User: A tyrosine sits on a helix of the FAD assembly factor SdhE from Pseudomonadota, with both greasy and charged side chains nearby. What does a nanobody need to bind there?
Target sequence: MDNQLLLKKILYRSKYRGCKETDFLLGNFFTNHAQDLEQYDLELCEDFLNEDDMMIYDWIVTKDDFPKKYQKIILAIRNFHDINR
Starting nanobody: QVQLVESGGGPVEAGGSLRLSCAASGRNLRFYTLAWFRQAPGKEREFLSVLRILINEISIADSVKGRFTMSRDPAKITVYLQMNGLKPEDTAVYYCAAVKRGFRDDSREPSEYDDWGQGTQVTVSS

Computed backbone of the complex, before any changes:
């Protein structure tokens, strides 16, 4: 029950953030990973989605100095969108 | 880092038209914001237009809306600034600028852009 509610919150938050570029990157990733999001810590996913939209965008597309706790999620999003490296 | 090369500037008569080009090259360009700016002699750089590549959205500054339009080549990373009804006040160096960042409220500020072309001179005679 709590995980289902948290998952629905994560999916909604990933799509409706107000910055269109970030909406695109996060919404597509989390929607396509909805069935296997448990391989990620769901509370950590929620913490990530609570960060500033501009900072999230920069971490995904440009910056290497992102918080280590988000490394798995950020690298997965980068791989999903073929952001290289 | 992206390289930007402007072209298409030159002299033009008042009331005339000119189309500027900005050829962009680099990696992962789809995640960049590209903008046109201009700088008249003795003036600060003025924002003209922006392309948000990832979502294919264009915005034009109110001061030139209706006379200037921005577009892109769908097959390339080349952006255009079509300028119609040119006036002597449009005389300036026109710059293409880019940043690997999403669009924000402060993206109209020249200081928010990391990569700049060398500029192309537009001179509008009376």

Advisor: That tyrosine is target Y57, which hydrogen-bonds to the backbone of nanobody F31. The starting CDR1 also reaches target V61 and I83, CDR2 covers target K20, E21, F24 and L25, and CDR3 meets target M54, D58 and T62. Every structure and binding effect here is computed, and none is measured.

Numbering runs sequentially along each chain, with no antibody scheme. Mutations are always in the nanobody, and each round is compared with the running best, initially the starting design.

User: What do G102E and F103P do in CDR3?

Advisor: G102 grazes target E21 and Y57, and the F103 backbone hydrogen-bonds to E21. The pair is predicted to be neutral and is not kept. E102 rests against target C19, M54 and Y57, while P103 touches E21 without the hydrogen bond, so gains and losses may cancel.

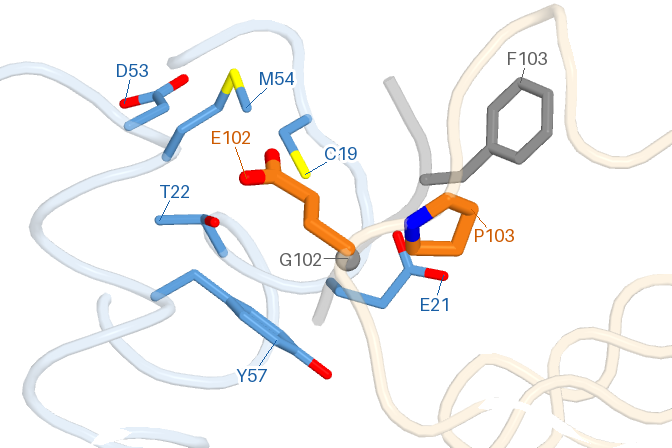
G102E and F103P near target C19, E21, M54 and Y57, with old side chains gray, new ones orange and target residues blue. Dashes in these pictures mark polar contacts in a single prediction; the description keeps to bonds found in a majority of the models.

User: What about L54Q in CDR2?

Advisor: L54 lies against target E21, F24 and L25. Glutamine is predicted to weaken binding, and no reliable pose emerges. A polar amide probably makes a poor cover for the greasy F24 and L25, so leucine stays.

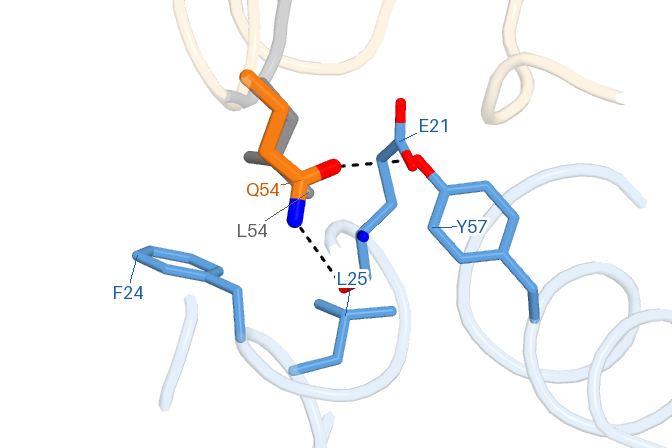
L54Q with target E21, F24, L25 and Y57.

User: And L54A together with I55R?

Advisor: Beside that leucine, I55 leans on target K20 and E21. The predicted effect is negative, and the pose is uncertain. Alanine may leave the greasy patch uncovered, or arginine may be repelled by target K20. Neither is kept.

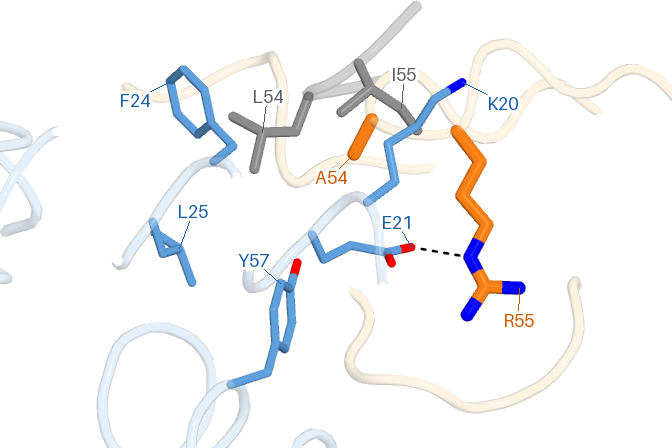
L54A and I55R with target K20, E21, F24 and L25.

User: How do R52D and L54I fare?

Advisor: R52 forms a salt bridge with target E21, which L54 touches along with F24 and L25. This variant is predicted to bind worse and is dropped. It has no dependable pose, but aspartate would presumably repel E21, and isoleucine's earlier branch may fit the patch differently.

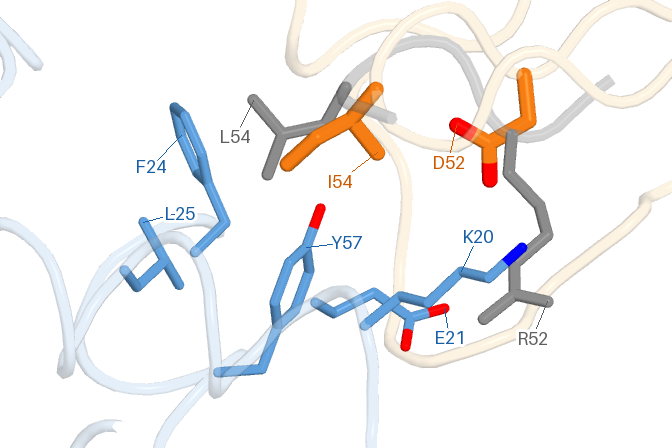
R52D and L54I with target K20, E21, F24 and L25.

User: Back in CDR3, what about R101D and R104S?

Advisor: R101 only brushes target Y57 and D58, while R104 rests on target M54 and pairs with D58. The result is a predicted loss, with no trustworthy pose, and both arginines stay. Removing two positive charges and adding a negative one near D58 is a plausible cause.

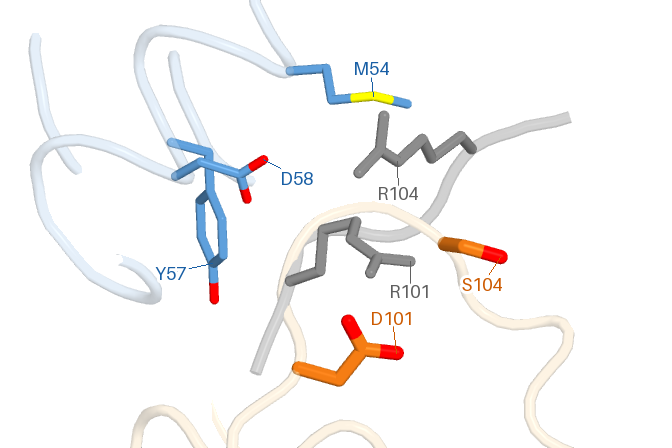
R101D and R104S with target M54, Y57 and D58.

User: What happens with R30H and I55Y?

Advisor: R30 in CDR1 hydrogen-bonds to the backbone of target H81, and I55 contacts target K20 and E21. The pair is predicted to be deleterious and is discarded. The pose is unresolved, though histidine may fall short of that backbone, or tyrosine may be too bulky.

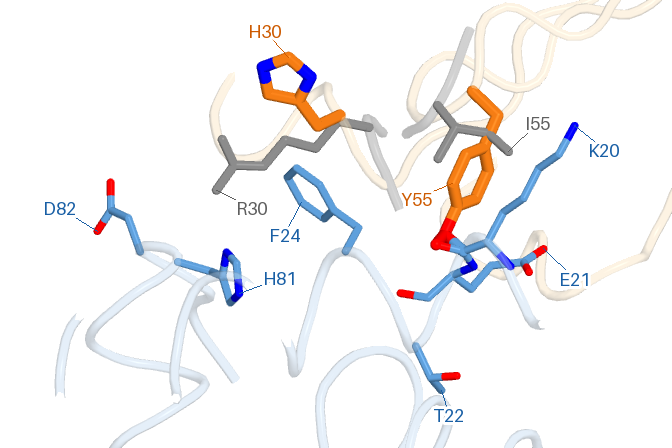
R30H and I55Y with target K20, E21, F24 and H81.

User: And L54D alone?

Advisor: It replaces the leucine covering target E21, F24 and L25. Aspartate is predicted to weaken binding, again without a reliable pose. It would bring a charge to a greasy surface and an acid next to E21. Together with L54Q, this suggests the position needs a nonpolar side chain, and leucine remains.

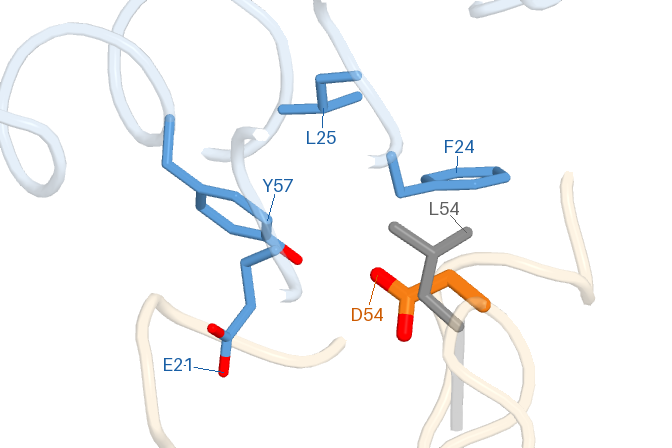
L54D with target E21, F24, L25 and Y57.

User: What do R101G and F103R do?

Advisor: R101 skims target Y57 and D58, and F103 has its backbone bond to target E21. The pair is predicted to be beneficial and becomes the running best. G101 makes little contact, while R103 takes over target M54 from R104. Nanobody F31 now presses on target Y57, and K100 gives up target V61 and forms a salt bridge with D58. Glycine may let the loop resettle, but the credit belongs to the pair.

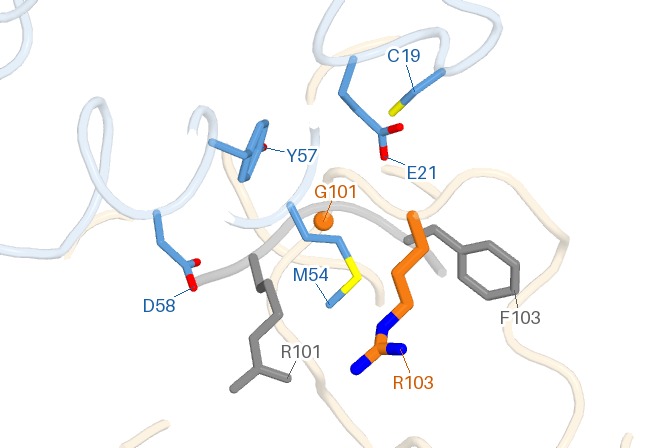
R101G and F103R with target E21, M54, Y57 and D58.

User: From there, what about I55Y with R103M?

Advisor: I55 sits against target K20 and E21, and R103 against target M54. The predicted effect is strongly negative, no credible pose is found, and both are rejected. Tyrosine may crowd CDR2, and methionine removes a positive charge from the neighborhood of target D58.

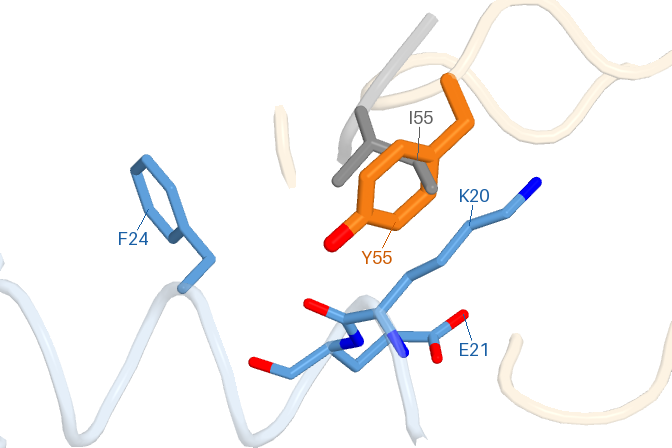
I55Y with target K20, E21 and F24.

User: How about R52H and E57Q?

Advisor: Nanobody R52 pairs with target E21, though it also lies near the like-charged K20, and nanobody E57 pairs with that lysine. The variant is predicted to bind far worse and is set aside. Its pose is uncertain, but two largely uncharged replacements would likely forfeit both salt bridges.

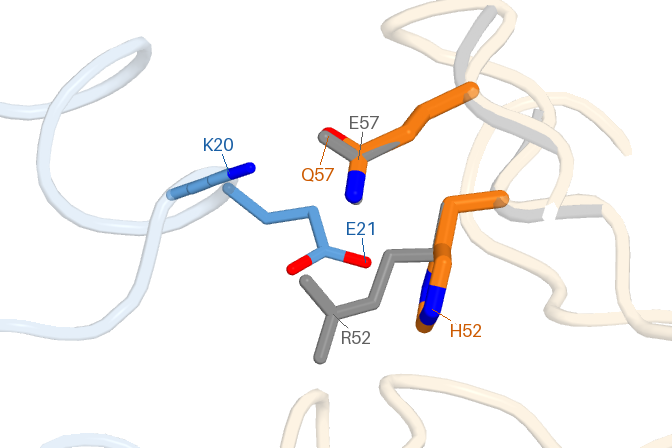
R52H and E57Q, laid onto the earlier design's pose, with target K20 and E21.

User: What does K100A do?

Advisor: K100 has a salt bridge with target D58, and both touches and hydrogen-bonds to target T62. Alanine gives a large predicted gain and becomes the running best. A100 hardly touches the target, but R103 now pairs with D58, Y32 settles on T62, and F31 reaches target H81. L54 loses target L25, and R30 loses a bond to the backbone of target D82. The lysine probably stood in the way of its neighbors, despite its own contacts.

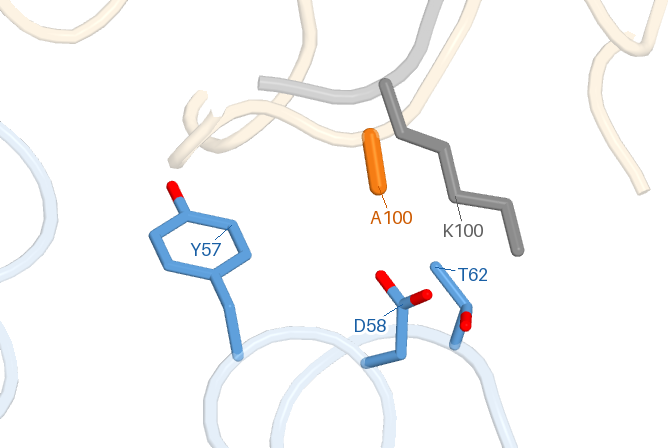
K100A with target Y57, D58 and T62.

User: And A100K with G101R?

Advisor: A100 lightly touches target Y57, D58 and T62, and G101 grazes target E21 and Y57. Restoring the original residues is predicted to be strongly deleterious, so the small ones stay. K100 contacts target V61 and T62, R101 contributes little, and L54 regains target L25. However, F31 comes off target Y57 and H81, and N28 loses its bond to the V61 backbone. Long side chains here seem to keep CDR1 from seating fully.

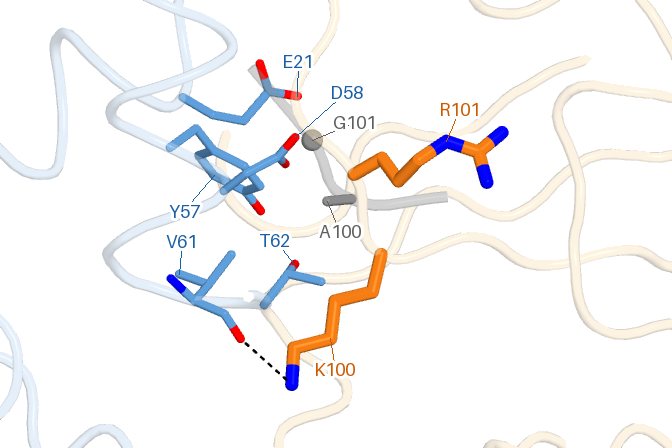
A100K and G101R with target Y57, D58, V61 and T62.

User: What about R30S and G102Y?

Advisor: R30 bonds to the backbone of target H81, and G102 skims target C19, E21, T22 and Y57. This is a large predicted loss, and neither is kept. S30 makes no lasting contact, and Y102 just brushes target M54. Nanobody Y32, R52 and R103 stop resting on target T62, E21 and M54 respectively, which suggests a disturbance across all three loops.

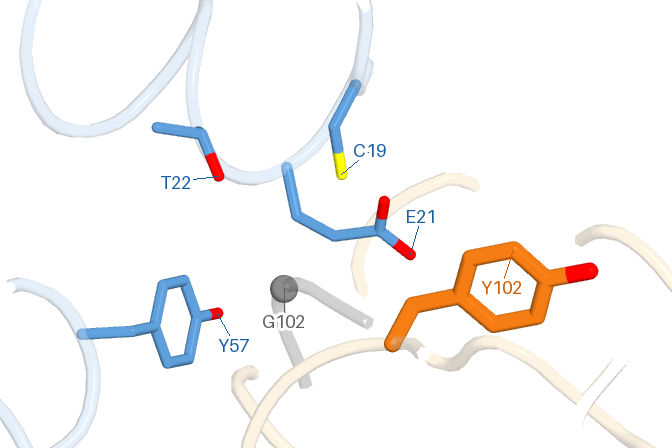
G102Y with target C19, E21, T22 and Y57.

User: Does R108Y, farther along CDR3, matter?

Advisor: R108 has no stable contact with the target. Tyrosine is predicted to weaken binding and is not adopted. It makes no stable contact either, yet R103 loses both target M54 and its salt bridge to D58. R108 may help shape the loop from outside the interface.

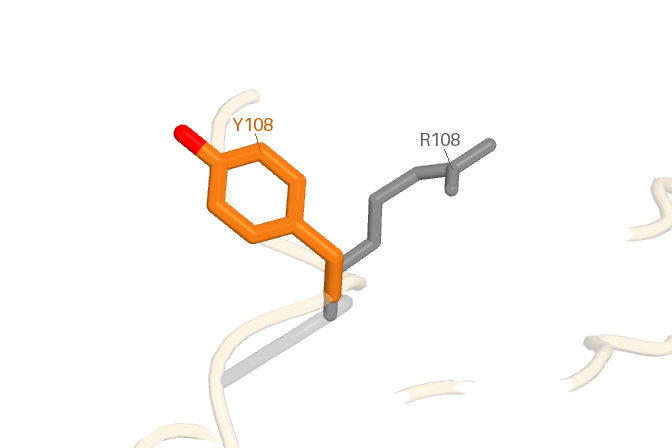
R108Y, with no target residue close enough to be drawn.

User: What happens with N28V in CDR1?

Advisor: N28 hydrogen-bonds to the backbones of target V61 and N84 and touches I83. The predicted effect is negative, so asparagine stays. Valine nestles against V61 and I83, but its side chain cannot hydrogen-bond, and the greasy contact apparently does not make up for that.

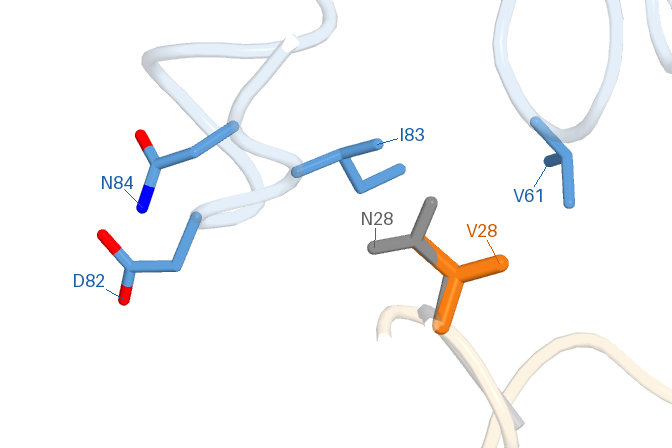
N28V with target V61, I83 and N84.

User: And Y32N with G102Y?

Advisor: Y32 rests on target T62, while G102 lightly meets target C19, E21, T22 and Y57. The pair is predicted to weaken binding greatly and is dropped. N32 loses T62, and although Y102 lies against E21 and Y57, F31 leaves target H81 and R52 no longer rests on E21. A ring at 102 may crowd the site, but G102Y is not isolated in either round.

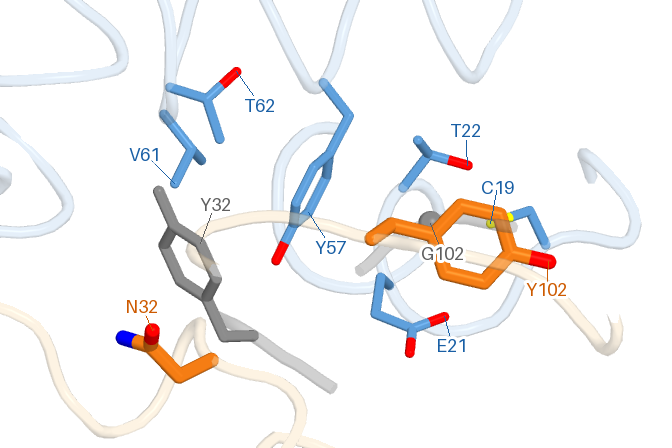
Y32N and G102Y with target E21, Y57, V61 and T62.

User: What does V99R do?

Advisor: V99, at the base of CDR3, has no persistent target contact. Arginine is predicted to be neutral, and the running best is unchanged. It finds no partner either, which probably explains the tolerance.

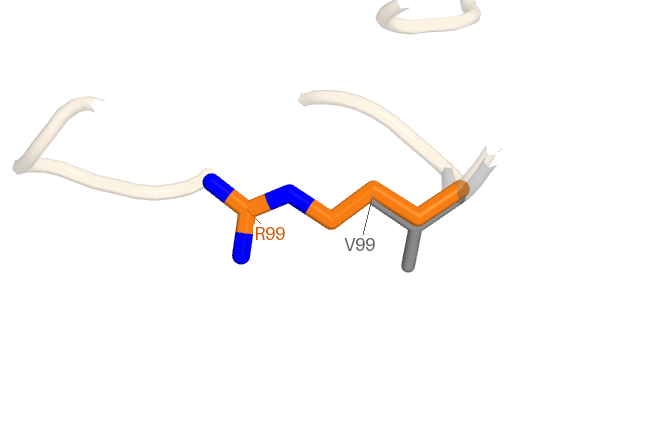
V99R, with no target residue near enough to be drawn.

User: How do N28V and I55L fare together?

Advisor: N28 bonds to the backbones of target V61 and N84, and I55 touches target K20 and E21. The variant is predicted to bind worse and is not kept. V28 again trades hydrogen bonds for contact with V61 and I83. L55 keeps isoleucine's partners, though R52 stops resting on E21. N28V alone is already a predicted loss, so it could account for this one.

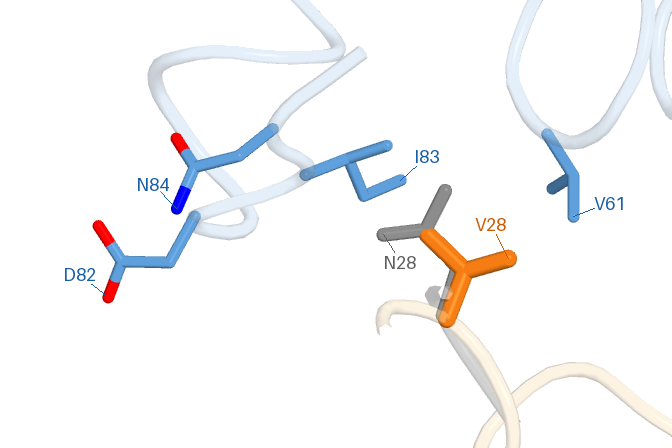
N28V with target V61, I83 and N84.

User: What about F31W and I53L?

Advisor: F31 sits among target F24, L25, Y57, V61, H81 and I83, with its backbone bonded to Y57, while I53 has no stable contact. The pair is predicted to strengthen binding and becomes the running best. W31 keeps the same partners, and L53 still has none. Nanobody R27 gains a salt bridge with target D64, while R52 and I55 ease off target E21, though R52 keeps its salt bridge. The larger ring may fill the pocket more fully, but the two mutations are not separated.

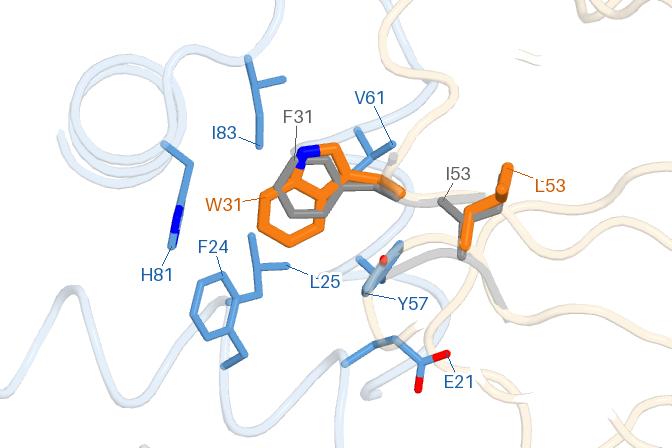
F31W and I53L with target F24, L25, Y57, V61, H81 and I83.

User: Which design is best overall?

Advisor: That one, carrying F31W, I53L, K100A, R101G and F103R. It is predicted to bind far better than the start, and its modelled interface is confident.
Final nanobody: QVQLVESGGGPVEAGGSLRLSCAASGRNLRWYTLAWFRQAPGKEREFLSVLRLLINEISIADSVKGRFTMSRDPAKITVYLQMNGLKPEDTAVYYCAAVAGGRRDDSREPSEYDDWGQGTQVTVSS

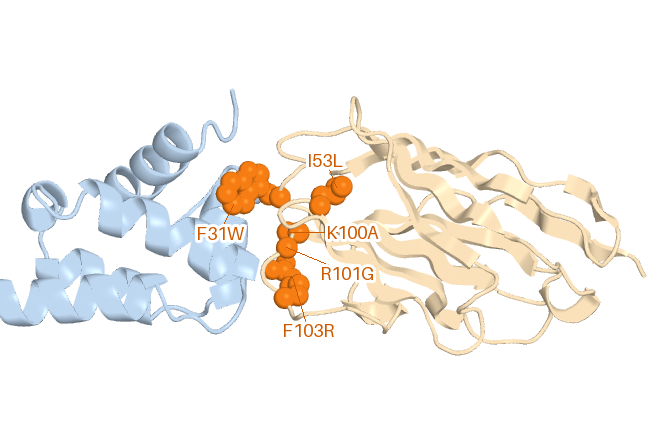
The whole final complex, with the target pale blue, the nanobody pale orange and side chains that differ from the start as orange spheres.

User: So what does this target want from a binder?

Advisor: The predictions favor a large aromatic at nanobody position 31, in the pocket of target F24, L25, Y57, V61, H81 and I83. Around it, N28 supplies hydrogen bonds to target V61 and N84, Y32 covers target T62, and R27 pairs with target D64.

In CDR2, they favor leucine at 54 against target F24 and an aliphatic residue at 55 against target K20, with R52 and E57 matching the charges of target E21 and K20. In CDR3, they favor small residues at 100 and 101, and an arginine at 103 that lies on target M54 and pairs with D58.

They disfavor polar residues at 54, valine at 28, lysine at 100 and tyrosine at 108, even though that position lies outside the interface. Tyrosine at 55 or 102 and removal of the CDR2 charges also look unfavorable, though that evidence comes only from paired mutations.